Mutating a nanobody against a calcineurin-like phosphoesterase domain-containing protein

The target was a calcineurin-like phosphoesterase domain-containing protein from Actinomycetes.

Target sequence: MFVTAHLSDNHLDGGDRADERTARVMRYLEGLATPVDAILVTGDISDHGTVEEYRRAAELFKTETPLFTCPGNHDKRGPFREGLLGQAPDESPVNVAHTVGDVTFVMADSSIPGKPDGQFDDETMAWLDSVLADGDGPAFIAFHHPPVPLGLPLVDAMRQYGEDKLAEVLSRHPRVVALLCGHVHTAASTTFAGVPLRSAPSVGSSILFPWEENGLRHWSEGGPIDYDLPPSLLFHVLHDDGRLTTHQRVVP

Starting nanobody sequence: EVQLVESGGGLVQPGGSLRLSCAASGFTFSFYSMAWFRQAPGKEREGVSGIRSFRGETYYADSVKGRFTISSDNAKNTVYLQMNSLRPEDTAVYYCARITGKKLGELVEEDFDYWGKGTLVTVSS

All structures and binding effects here were computed, and would need experiments to confirm them.

The first step was T28I/R55Y (numbering is sequential along each chain), and binding by this variant was predicted to trail that of the starting sequence. In the binder, T28 of CDR1 had only grazed target M1 and D37, while R55 of CDR2 had shared a backbone hydrogen bond with target D240. The variant could not be placed reliably on the target, so the cause was unclear, and the start remained the parent sequence.

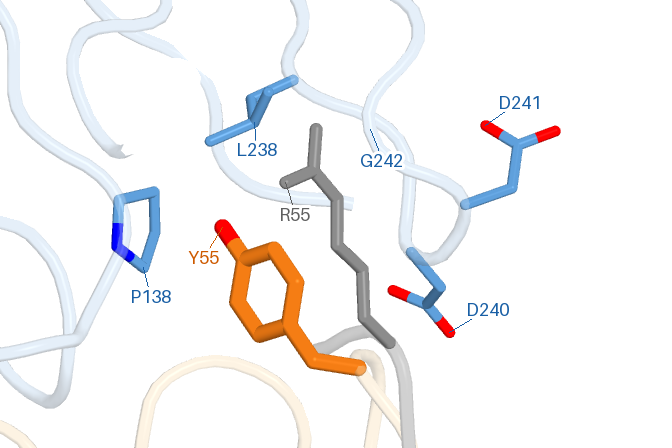
R55Y overlaid on the parent pose near target D240 and G242, with the old side chain gray, the new one orange and target residues blue. In every panel, a dashed line is a polar contact in that particular model; a bond that most other predictions lack is treated as absent in the text.

With S33K/G101Y, the binder came out as a far weaker predicted hit than the parent sequence. Binder S33 had hydrogen-bonded to target D102 through side chain and backbone, and binder G101 had paired its backbone with the target's own G101. Lysine beside aspartate sounds attractive, but such close approaches may leave little room for large side chains. No dependable pose emerged to check this, and both mutations were dropped.

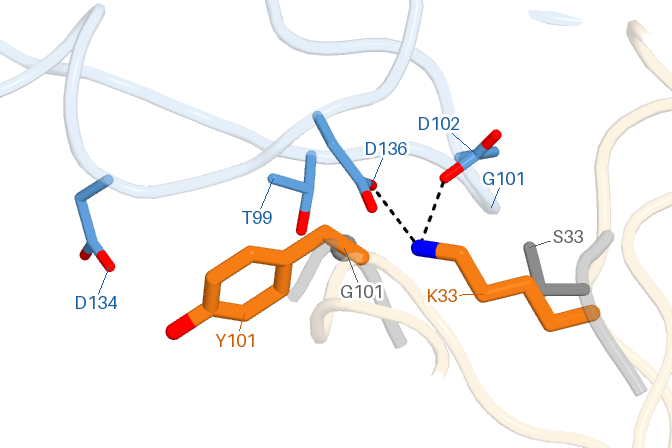
S33K and G101Y with target T99, G101, D102, D134 and D136.

Introducing F54I/E109P raised the binder's predicted affinity, and the variant became the parent sequence. In CDR2, F54 had rested against target P138, L238, D240 and G242, of which the smaller isoleucine kept P138 and D240. Position 109 in CDR3 made no lasting contact as either residue. Elsewhere, binder F31 traded target L238 and D240 for D37, and new hydrogen bonds joined binder S53 to target D102 and binder T100 to the backbone of target G101. The gain may have come from this resettling of the loops, though neither mutation could be credited alone.

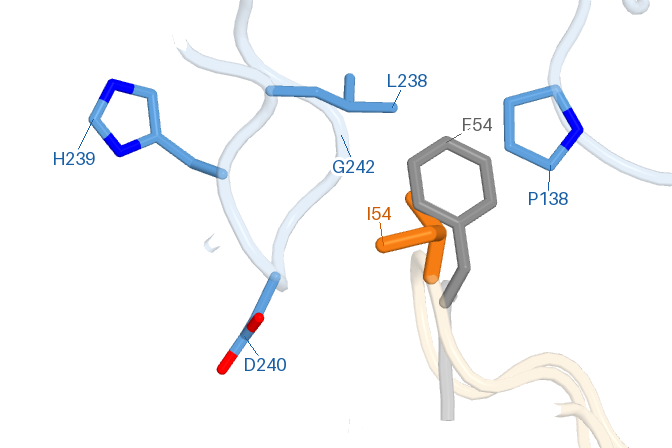
F54I beside target P138, L238, H239, D240 and G242.

The I54F/R55G variant was computed to be a stronger binder than the parent sequence, and replaced it. The restored phenylalanine sat differently from the original, reaching target F2, V103, L238 and H239 as well as P138, a largely hydrophobic patch suited to an aromatic ring. Binder G55 gave up arginine's contact with target G242 but kept the backbone bond to target D240, which also gained a hydrogen bond from framework N74. Since position 54 had merely reverted, glycine plausibly gave the loop the freedom to seat the ring better.

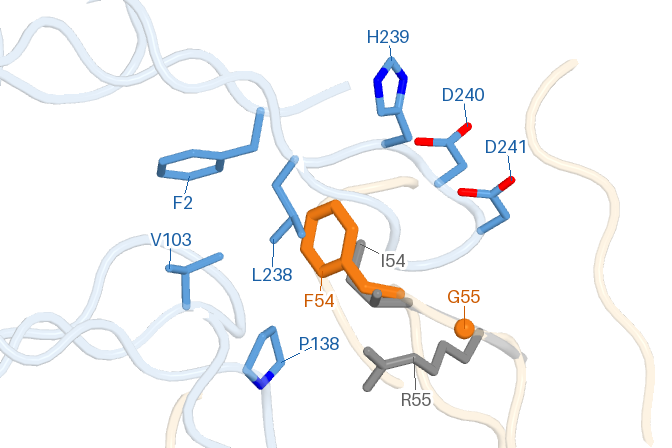
I54F and R55G among target F2, V103, P138, L238, H239 and D240.

Judged against the parent sequence, the I99L/K103H variant had a far looser predicted hold, and it was discarded. Both positions lay in CDR3. I99 had made no persistent contact, whereas K103 had hydrogen-bonded to the backbone of target A133 and lain along target D134, G135 and D136. Histidine, shorter and mostly neutral, would probably fit that acidic stretch less well, but there was no trustworthy model of the complex.

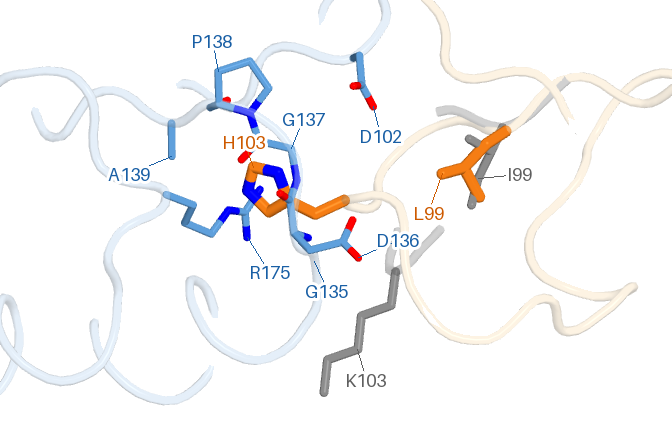
I99L and K103H overlaid on the parent pose near target D102, G135 and D136.

Predicted binding by F31I/K103T fell far behind that of the parent sequence, which was kept. F31 in CDR1 had leaned on target F2 and D37 while pairing its backbone with target D102. This step removed both that ring and the binder lysine running along target A133 to D136. Either loss could explain why the variant found no convincing placement.

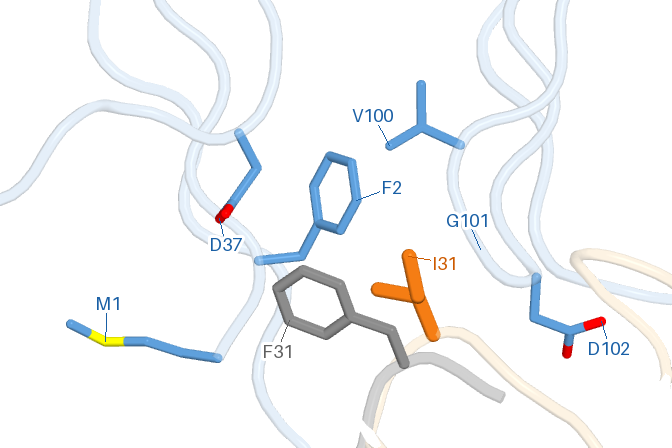
F31I overlaid on the parent pose near target M1, F2, D37 and D102.

The binder carrying Y32R/Y59M was a much weaker computed hit than the parent sequence and was set aside. Binder Y32 had covered target G101, and binder Y59 had only brushed target D136. A flat ring can lie closely over a glycine, so losing Y32 seemed the likelier cause, although the new contacts could not be established.

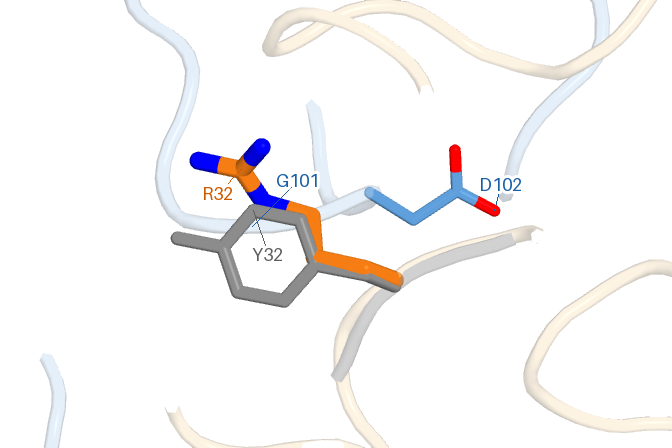
Y32R overlaid on the parent pose beside target G101 and D102.

Introducing S33Y/K102Y sharply lowered predicted affinity, and the parent sequence stood. Binder S33 had hydrogen-bonded to target D102, and K102 in CDR3 had formed a salt bridge with target D134. Tyrosine could not supply the charge at 102 and, like lysine earlier, may have been too large at 33. The pose was too uncertain to separate these effects.

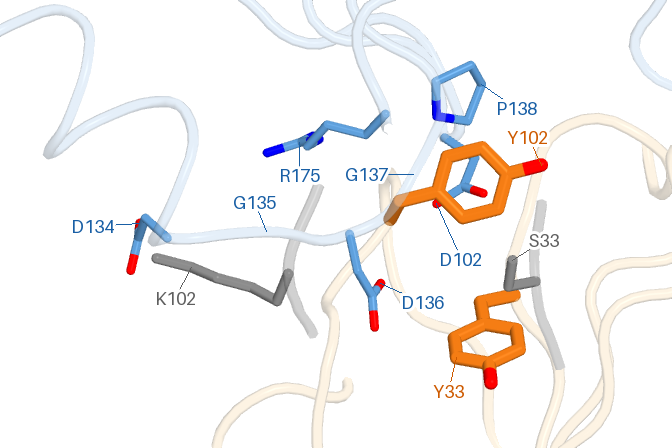
S33Y and K102Y overlaid on the parent pose near target D102, D134 and D136.

The F31V/F54L variant was modelled as a far weaker binder than the parent sequence and went no further. Both binder rings had touched target F2, with F54 also spanning the patch around target V103, P138 and L238. The replacements were still hydrophobic, yet gave no reliable pose, suggesting that size or shape mattered at one or both sites.

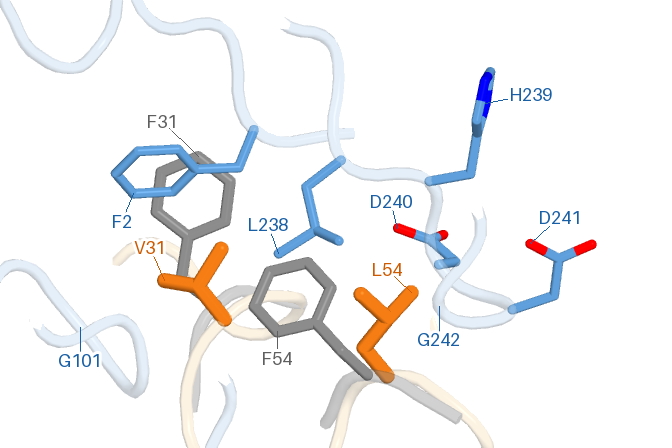
F31V and F54L overlaid on the parent pose near target F2, G101, L238 and H239.

Compared with the parent sequence, I99L/G105S had a firmer predicted hold, and both mutations were carried forward. In CDR3, S105 kept glycine's backbone hydrogen bond to target D136 and added one through its hydroxyl, a good partner for a carboxylate. Binder L99 just reached target D102, where isoleucine had made no steady contact. Meanwhile, binder F54 lost touch with target H239, and binder T100 lost its bond to target G101. Serine offered the more obvious explanation, though it was not tested alone. Leucine's acceptance here also pointed to K103H as the trouble in I99L/K103H.

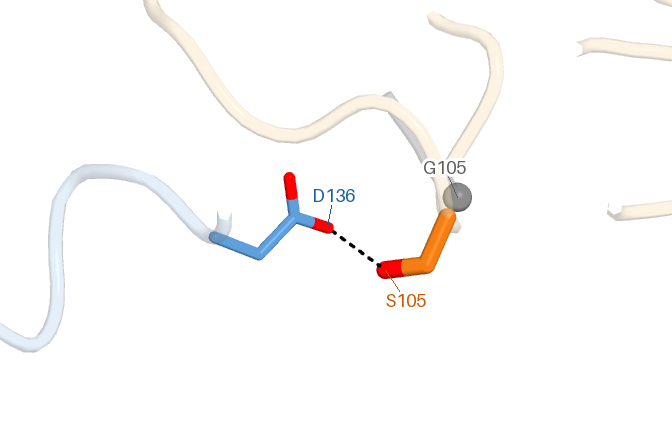
G105S beside target D136.

Binding by F31P/L104V was predicted to lag far behind that of the new parent sequence, so neither mutation was kept. Proline at binder position 31 removed the ring that had met target F2 and D37, and may have disrupted the backbone pairing with target D102, since it lacks an amide hydrogen. Binder L104 had bonded to target D136 through its backbone, which valine could in principle still do. No credible pose was available to settle this.

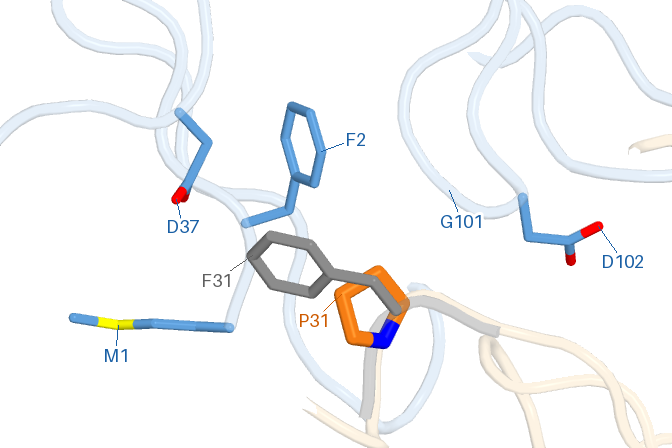
F31P overlaid on the parent pose near target F2, D37 and D102.

With F31Y/F54V, the binder was a far weaker predicted hit, leaving the parent sequence in place. Tyrosine added a hydroxyl to the ring near target F2 and D37, while valine was probably too short to span target F2, V103, P138 and L238 as binder F54 had. The variant's position was unresolved, so whether tyrosine alone would be tolerated stayed open.

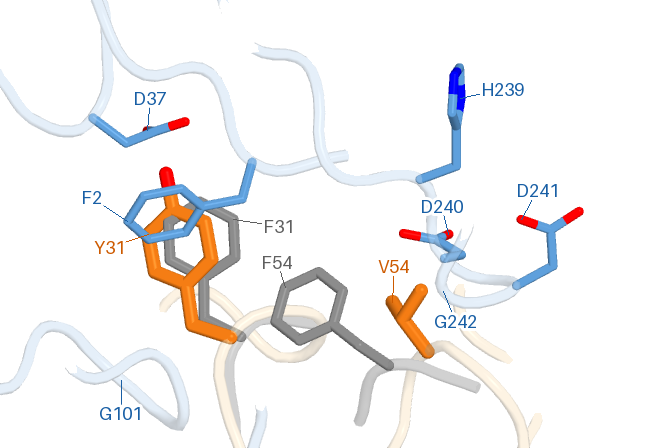
F31Y and F54V overlaid on the parent pose near target F2, D37, H239 and D240.

Introducing S53G/F54W greatly reduced computed affinity relative to the parent sequence, and the pair was rejected. Binder G53 used its backbone to bond to target D102 in place of the serine hydroxyl. Binder W54 kept target P138 and L238, touched G242 and hydrogen-bonded to the H239 backbone, but lost F2 and V103. The bond from framework N74 to target D240 also disappeared. The larger ring apparently could not settle into the hydrophobic patch, though the loss of serine may have contributed.

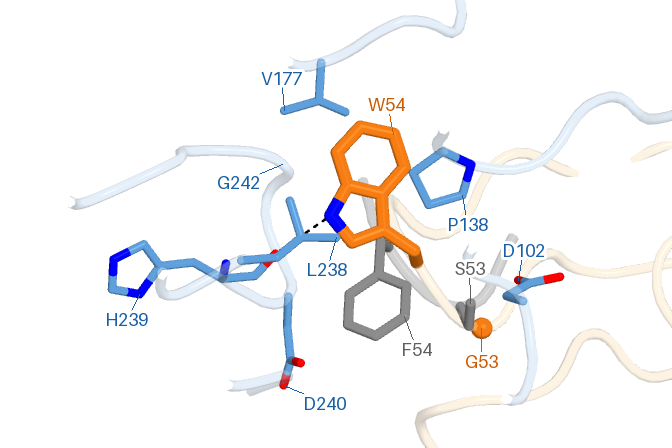
S53G and F54W with target D102, P138, L238, H239, D240 and G242.

The G55N/K102R variant was predicted to be a much weaker binder than the parent sequence and was not retained. Binder G55 had made the backbone bond to target D240, and binder K102 the salt bridge to target D134. Arginine preserved the charge, so its different shape or the loss of glycine's flexibility may have been responsible. Without a reliable pose, the contacts could not say.

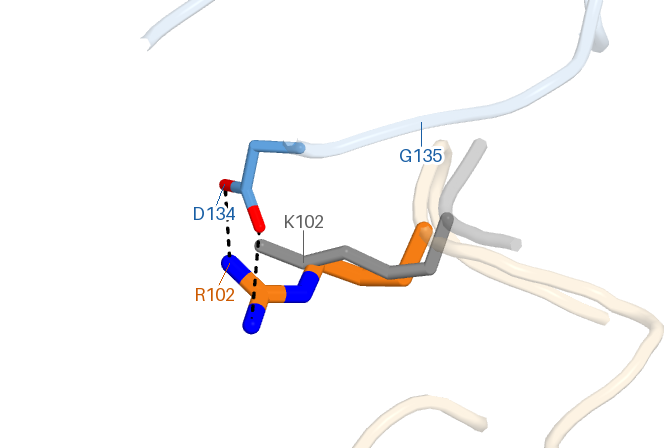
K102R beside target D134 and G135.

The best design overall was the starting sequence with R55G/I99L/G105S/E109P. It was predicted to bind far better than the start, with a confidently modelled interface.

Final sequence: EVQLVESGGGLVQPGGSLRLSCAASGFTFSFYSMAWFRQAPGKEREGVSGIRSFGGETYYADSVKGRFTISSDNAKNTVYLQMNSLRPEDTAVYYCARLTGKKLSELVPEDFDYWGKGTLVTVSS

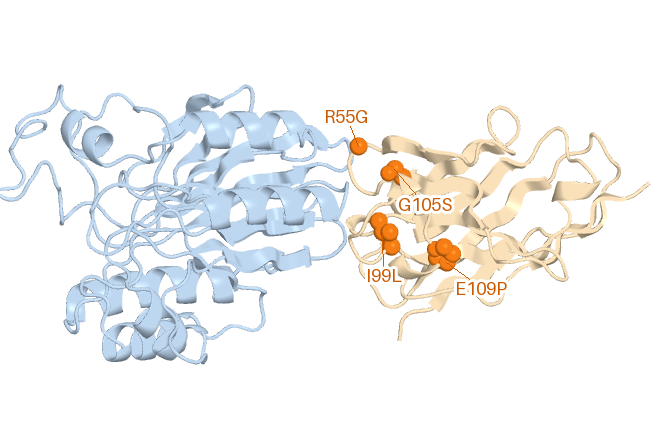
The final complex, with the target pale blue, the binder pale orange and side chains that differ from the start as orange spheres.

Taken together, the predictions favored aromatic rings against the target's nonpolar surfaces and hydrogen-bond donors or positive charges against its aspartates. On the binder, that meant F31 against target F2 and D37, Y32 over target G101, and F54 on target F2, V103, P138 and L238, with a flexible G55 and framework N74 holding target D240. Small hydroxyl side chains suited binder positions 33 and 53, facing target D102, and 105, facing target D136 alongside the backbone of binder L104. Binder R52 formed salt bridges to both those aspartates, while binder K102 and K103 engaged the target stretch from A133 to D136.

The predictions disfavored variants that replaced binder F31, Y32, K102 or K103, enlarged S33, or altered the F54 and G55 pair once it was in place. Because every step changed two residues, these preferences were inferred from pairs of mutations, and none was established for a single position alone.